A binder for this site on phosphoribosylpyrophosphate synthetase from Bacteroidota faces a surface of mixed chemistry. Nonpolar side chains lie among carboxylates and exposed loop backbone, and covering the former risks stripping water from the latter.

Target sequence: MTNYDTLTEAIDTKQAEGYTFDFNLSNSTLSCKTLNKTFESSEFNVDAFYRFEGDSNPDDSSILYAIQTESGVKGLLVDAYGAYSDNLNAAMIQKLKMR

Starting design, a 94-residue helical minibinder: SSFIEELIKEAMARLKEILPDISDKVDELYDELLSIYRKKAETLSDINLLIVANQTVYDFVKKYAPEEKKEEVREFLKEGRKLIKALKKKQNAQ

Predicted complex (target, then binder):
Amino acid sequence: MTNYDTLTEAIDTKQAEGYTFDFNLSNSTLSCKTLNKTFESSEFNVDAFYRFEGDSNPDDSSILYAIQTESGVKGLLVDAYGAYSDNLNAAMIQKLKMR
Amino acid sequence: SSFIEELIKEAMARLKEILPDISDKVDELYDELLSIYRKKAETLSDINLLIVANQTVYDFVKKYAPEEKKEEVREFLKEGRKLIKALKKKQNAQ
């Protein structure tokens, strides 16, 4: 259950809490374009996640992950479920708790 | 970028065609989407901004769209999700 009414509210709040970097997923790695770095699933932790309801089924939902890397980089990953699930390895799926 | 602002403008024009009886509410949504974009464009990628916009539109239509417009609104939102998925697929194929 989320503590935020909207995805925008969650992003604003988490950025104010220091999660200021923007992460993306590509080929089973977490990437940060600003830092020109990638992180394997073993190199970060999910501090919190928040799910936002979609239109017709769970695959339409959005999830916000608040992430901190082992090196202390704090940032956000915004995911729409259907875009990533077929391209992730098992370790990344488990790290993001996508079941 | 001016690309995202044009997409928002075109999307809101189409949404007003679907929901003419609440055109004033759609105008408020448009102002909200532009505000989000302008505040977050330096910290979020274009794809993440589009996800945020699409989710904001979903929250709006869930609250305000009348039951008889439910299918048209569903198809409108589906088009937004398809665009986002296509852009992510193109990004990953590079």

Every structure and binding effect described here is computed, not measured. Each mutant is made from the parent, the best design so far. Changed residues always belong to the binder, and the partners they touch to the target.

## Mutant 1: position 88

Alanine goes in place of Lys88, which rests on target Ala83 and Tyr84 from helix 4. Binding is expected to stay level with the parent, which is kept. Alanine only grazes Ala83, but binder Ile51 and Asn54 gain contact with target Tyr81, perhaps compensating.

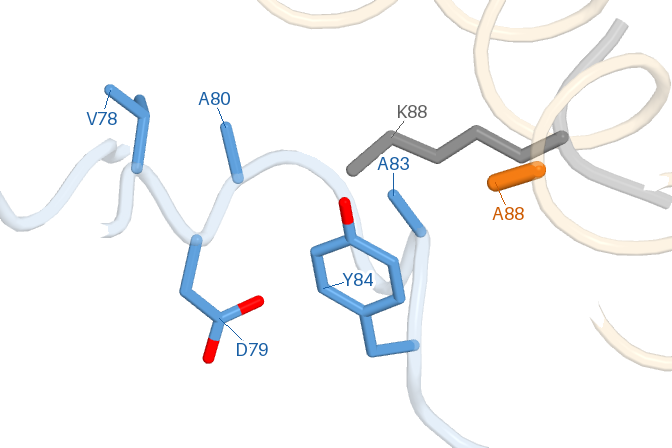
Alanine in place of Lys88 near target Ala83 and Tyr84, with the old side chain gray, the new one orange and target residues blue. Dashes in these pictures mark polar contacts in a single prediction; the discussion ignores those that don't recur across predictions.

## Mutant 2: positions 51, 55 and 88

Helix 3 takes tryptophan in place of Ile51, which touches target Val78, and arginine in place of Gln55, which touches Leu7 and hydrogen-bonds to Ser62 and the Glu53 backbone. Tyrosine also goes in place of Lys88. The predicted strength of binding persists, and the parent stays.

Tryptophan and tyrosine both reach target Tyr84, while arginine bonds to the backbone of Phe52, Glu53 and Asp60. Lost contacts with target Gly54 and Asp55 may cancel these gains.

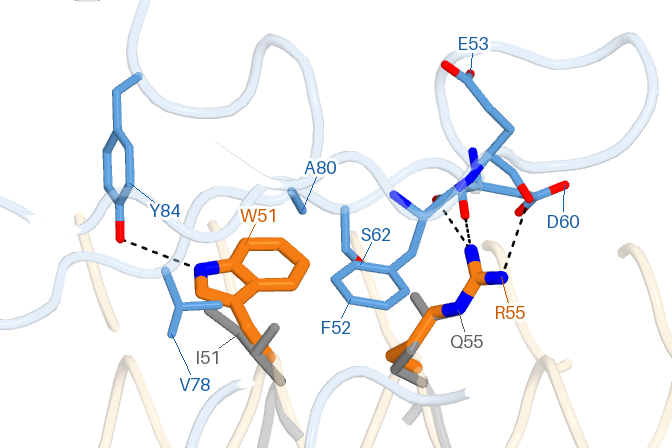
Arginine in place of Gln55 and tryptophan in place of Ile51, near target Phe52, Glu53, Asp60 and Tyr84.

## Mutant 3: position 81

Arg81, on helix 4, lies against target Asp60 and forms a salt bridge with it. Methionine in place of Arg81 has no appreciable effect on predicted binding and is not adopted. It touches Asp60 and Tyr81, suggesting that packing by a long side chain can substitute for the charge pair.

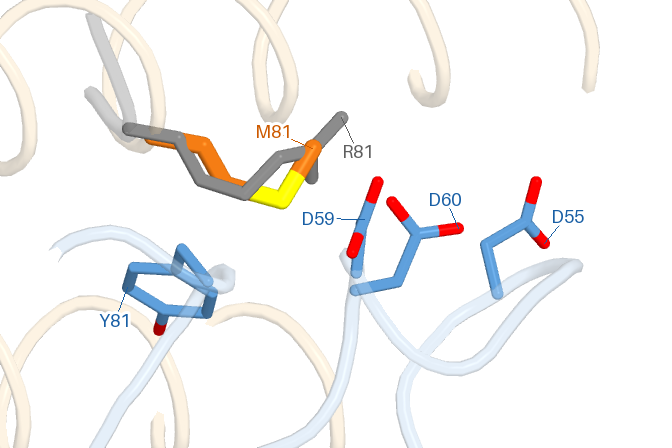
Methionine in place of Arg81, beside target Asp60 and Tyr81.

## Mutant 4: position 45

Aspartate goes in place of Ser45, a loop residue that brushes target Asp22 and Asn24. What this produces in the model is unaltered binding, so serine stays. New hydrogen bonds to both partners may be offset by repulsion from Asp22.

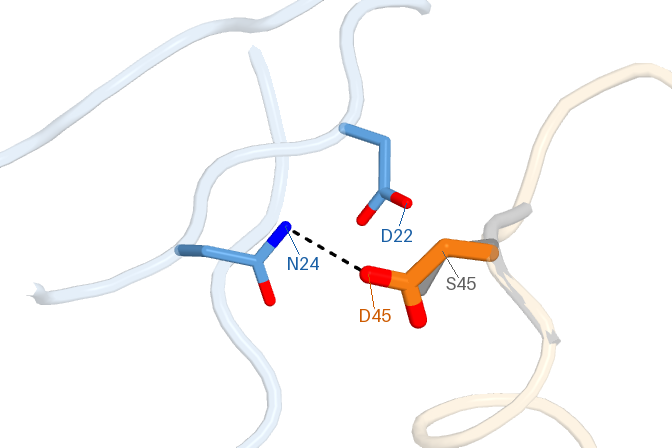
Aspartate in place of Ser45, beside target Asp22 and Asn24.

## Mutant 5: position 81

Asparagine goes in place of Arg81, the salt-bridge partner of target Asp60. Binding is expected to decrease relative to the parent. Asparagine hydrogen-bonds to Asp60 but no longer packs against it. Since uncharged methionine is tolerated, lost reach and packing seem a likelier cause than lost charge alone.

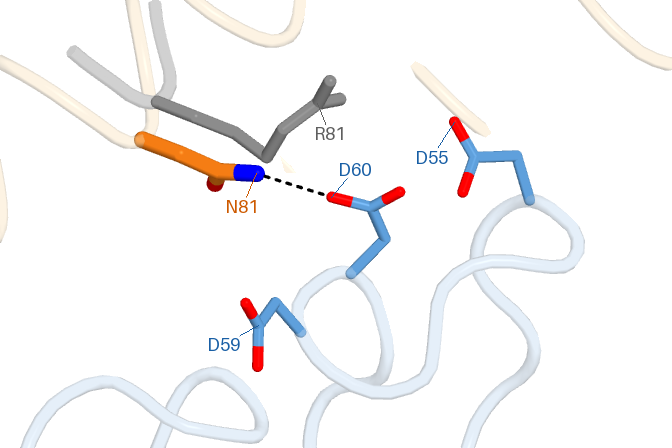
Asparagine in place of Arg81, near target Asp55, Asp59 and Asp60.

## Mutant 6: position 40

Helix 2 takes arginine in place of Lys40, which pairs with target Asp12 and both touches and hydrogen-bonds to Gln15. Computed binding strength holds, and lysine stays. Arginine keeps the salt bridge, which apparently suffices although its Gln15 contacts lapse and binder Ile36 leaves target Thr8.

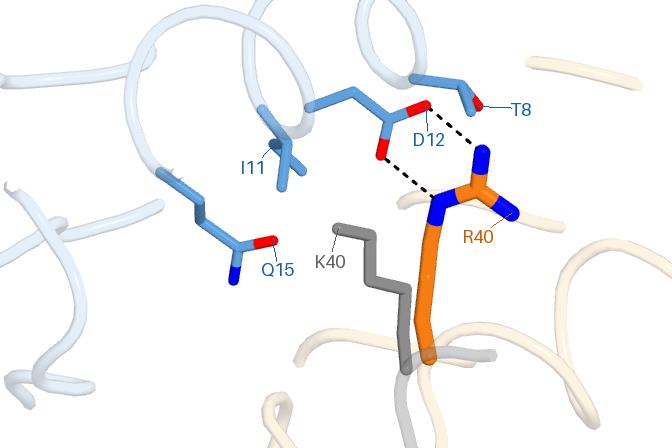
Arginine in place of Lys40, near target Asp12 and Gln15.

## Mutant 7: position 48

Asn48, on helix 3, hydrogen-bonds to target Asp22 and leans on Val78. Threonine in place of Asn48 improves predicted binding, and this mutant becomes the parent.

Threonine keeps the Val78 contact and gives up the hydrogen bond, while binder Leu44 settles against Asp22. A compact side chain bearing a methyl group probably suits valine better than an amide, which is costly to remove from water.

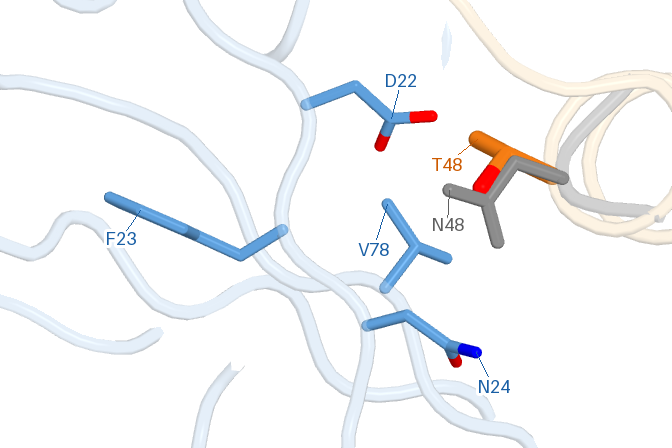
Threonine in place of Asn48, near target Asp22 and Val78.

## Mutant 8: positions 40, 44 and 59

This mutant has tyrosine in place of Lys40, alanine in place of Leu44 and threonine in place of Asp59. The lysine engages target Asp12 and Gln15, the loop leucine covers Ile11 and Asp22, and the helix 3 aspartate skims Thr6. What the changes produce is weaker predicted binding.

Tyrosine reaches Thr8, Ile11 and Asp12, but alanine loses Ile11 and threonine has no stable partner. Lost bulk at position 44 is a plausible cause, though it is not isolated.

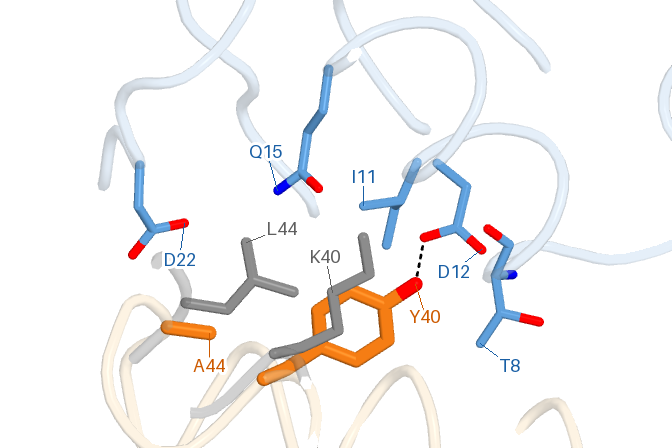
Tyrosine in place of Lys40 and alanine in place of Leu44, near target Ile11, Asp12 and Asp22.

## Mutant 9: position 52

Isoleucine goes in place of Val52, which meets target Leu7 from helix 3. Binding is expected to fall below that of the parent. Isoleucine keeps Leu7 and adds Ile11, so the contacts do not explain the loss.

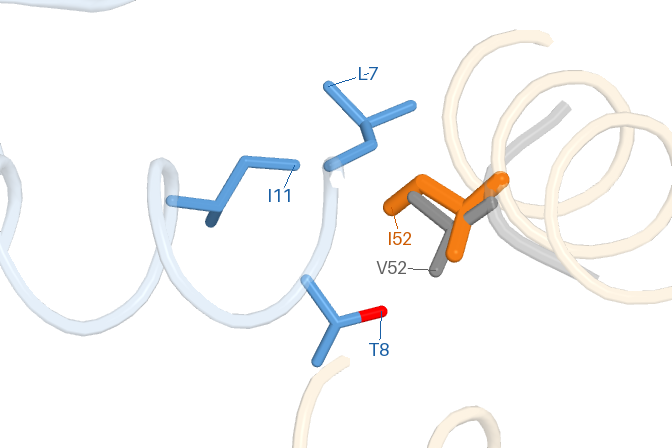
Isoleucine in place of Val52, near target Leu7 and Ile11.

## Mutant 10: position 45

Aspartate again goes in place of Ser45, which in this parent bonds to target Asp22 through both backbone and side chain. Modelled binding strength persists, and the parent is retained. Aspartate keeps the backbone bond and adds one to Asn24, but the nearby like charge probably cancels any benefit.

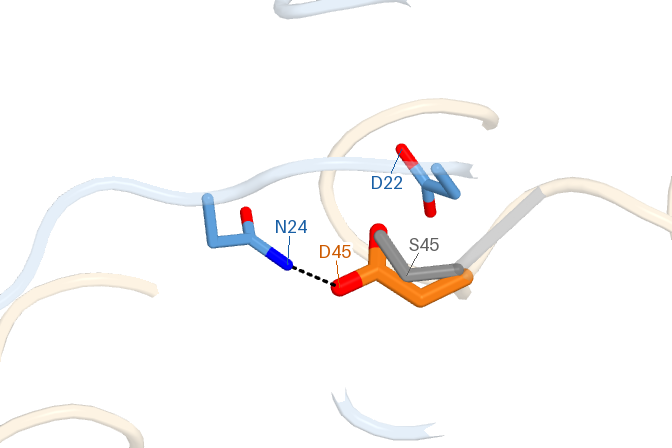
Aspartate in place of Ser45, with target Asp22 and Asn24.

## Mutant 11: position 74

Arg74, on helix 4, hydrogen-bonds to target Ser56 in this parent. Lysine in place of Arg74 leaves predicted binding about the same and is not kept. Lysine rests on Asp55 instead, suggesting that either long cation suits this acidic loop.

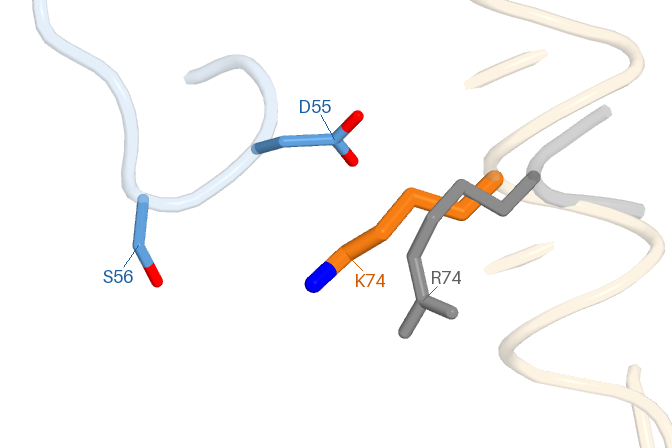
Lysine in place of Arg74, beside target Asp55 and Ser56.

## Mutant 12: positions 44, 51 and 77

The changes are lysine in place of Leu44, glutamine in place of Ile51 and glycine in place of Leu77. Leu44 covers target Ile11 and Asp22, Ile51 meets Val78, and Leu77 in helix 4 has no lasting target contact. The predicted result is weaker binding.

Lysine retains only Asp22, while glutamine still touches Val78. Polar groups may suit these nonpolar partners poorly, and glycine may loosen the helix, but the effects cannot be separated.

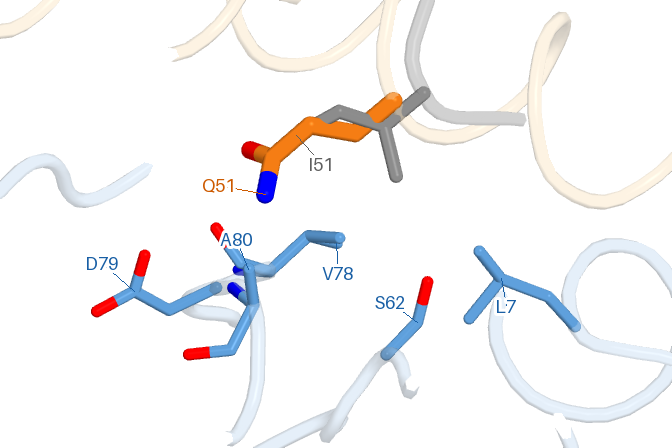
Glutamine in place of Ile51, near target Val78, Asp79 and Ala80.

## Mutant 13: position 55

Methionine goes in place of Gln55, which touches target Leu7 and hydrogen-bonds to Ser62 and the Glu53 backbone. Binding is expected to decrease sharply relative to the parent.

Methionine lies against Leu7, Phe52 and Tyr81 but makes neither hydrogen bond, probably leaving covered polar groups unsatisfied. Consistent with this, the arginine tolerated in mutant 2 still bonds to the target backbone.

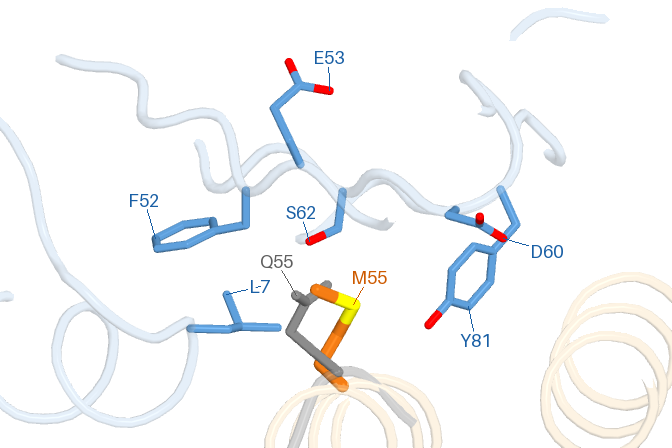
Methionine in place of Gln55, among target Leu7, Phe52, Glu53, Ser62 and Tyr81.

## Mutant 14: positions 44, 52 and 56

Phenylalanine goes in place of Leu44, isoleucine in place of Val52 and proline in place of Thr56. The leucine covers target Ile11 and Asp22, the valine meets Leu7, and the threonine grazes Thr8. Predicted binding strength shrinks greatly.

Phenylalanine adds Gln15, isoleucine trades Leu7 for Ile11, and proline finds no stable partner. Proline probably distorts helix 3, and the isoleucine is unfavorable alone, so the phenylalanine cannot be judged here.

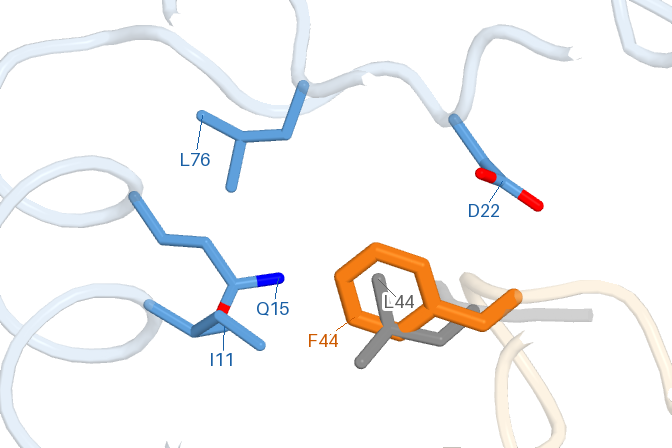
Phenylalanine in place of Leu44, near target Ile11, Gln15 and Asp22.

## Mutant 15: positions 40, 44 and 91

This mutant has tyrosine in place of Lys40, phenylalanine in place of Leu44 and arginine in place of Gln91. The lysine engages target Asp12 and Gln15, the leucine covers Ile11 and Asp22, and the helix 4 glutamine brushes Asn24. The combination improves predicted binding and becomes the parent.

Tyrosine lies on Thr8 and Ile11 and hydrogen-bonds to Asp12 and the Thr8 backbone, while binder Lys39 takes over the salt bridge. Phenylalanine spans Ile11, Gln15, Asp22 and Leu76. Arginine rests on Asn24 and bonds to the Leu25 backbone. The two rings may cooperate in covering Ile11, but each also occurs in a rejected mutant, and no single change can take the credit.

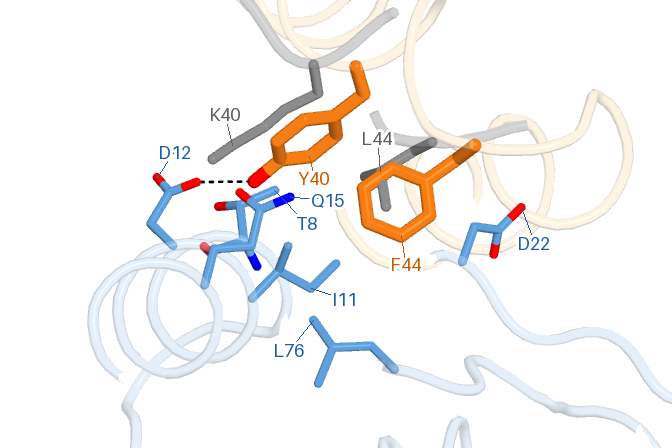
Tyrosine in place of Lys40 and phenylalanine in place of Leu44, near target Thr8, Ile11, Asp12 and Leu76.

## Mutant 16: position 85

Methionine goes in place of Lys85, which lies against target Tyr81 from helix 4. What this produces is essentially unaltered predicted binding, and lysine stays. Methionine makes the same contact, which therefore seems not to need a charge.

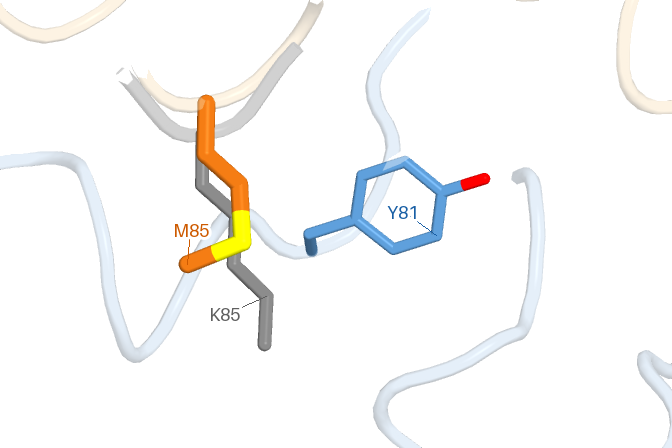
Methionine in place of Lys85, beside target Tyr81.

## Mutant 17: positions 45, 51 and 84

Threonine goes in place of Ser45, phenylalanine in place of Ile51 and leucine in place of Ile84. Ser45 bonds to target Asp22 and Asn24, Ile51 covers Val78 through Ala80, and Ile84 on helix 4 touches Tyr81. Binding is expected to drop far below that of the parent.

The new ring keeps the partners of Ile51, but threonine loses Asn24 and leucine loses Tyr81. Binder Tyr40 and Phe44 also shed contacts, suggesting that the changes together shift how the binder sits.

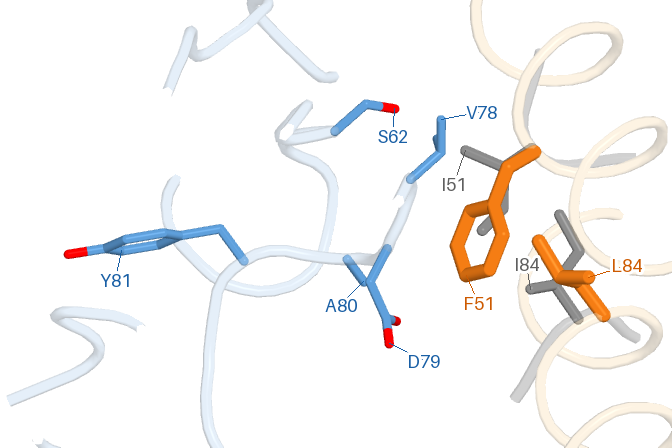
Phenylalanine in place of Ile51 and leucine in place of Ile84, near target Val78, Ala80 and Tyr81.

## Mutant 18: positions 44, 51 and 81

The changes are histidine in place of Phe44, valine in place of Ile51 and methionine in place of Arg81. The phenylalanine spans target Ile11, Gln15, Asp22 and Leu76, the isoleucine covers Val78 through Ala80, and the arginine engages Asp60 and Tyr81. Computed binding strength shrinks steeply.

Histidine keeps only Asp22, valine loses Ala80, and methionine touches Asp60 and Ala80, while several binder residues release target Tyr81. Methionine alone is tolerated in an earlier parent, so thinner packing at positions 44 and 51 is the likelier cause.

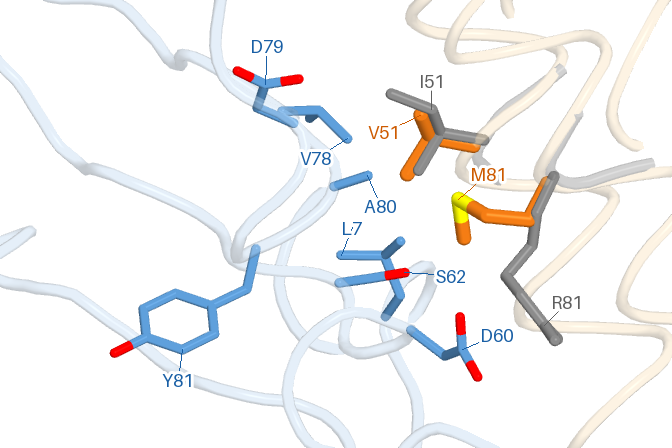
Valine in place of Ile51 and methionine in place of Arg81, near target Asp60, Val78, Ala80 and Tyr81.

## What the target asks of a binder

The best design is mutant 15, which carries Tyr40, Phe44, Thr48 and Arg91. It is predicted to bind far better than the starting design, and its interface is modelled with confidence.

Final sequence: SSFIEELIKEAMARLKEILPDISDKVDELYDELLSIYRKYAETFSDITLLIVANQTVYDFVKKYAPEEKKEEVREFLKEGRKLIKALKKKRNAQ

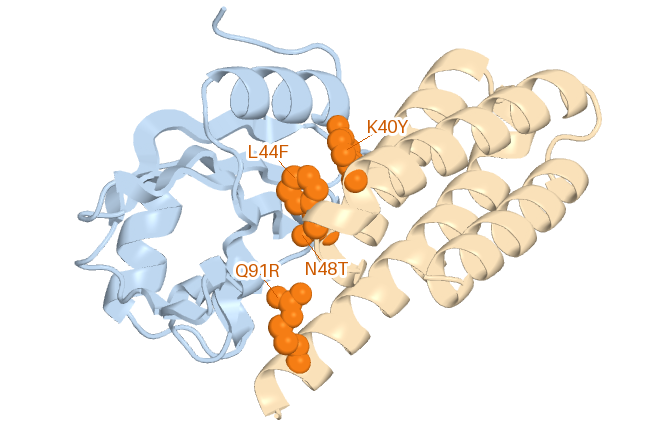
The final complex, with the target pale blue, the binder pale orange and side chains that differ from the start as orange spheres.

The predictions favor well-fitted cover for the target's nonpolar residues: aromatic rings at binder positions 40 and 44 over Ile11, threonine at 48 and isoleucine at 51 against Val78, and valine at 52 against Leu7. The rings are supported only as a set with binder Arg91.

Toward the polar loops, they favor a hydrogen-bond donor such as glutamine at position 55 and a long side chain at 81. Binder positions 45, 74, 85 and 88 tolerate the single changes tried.

They disfavor methionine at 55, asparagine at 81 and isoleucine at 52. Small or polar residues at 44, and proline or glycine within the helices, also appear best avoided, although that evidence comes only from combined changes. Extra contact does not by itself tighten predicted binding, especially where it displaces the hydrogen bonds to target Glu53 and Ser62.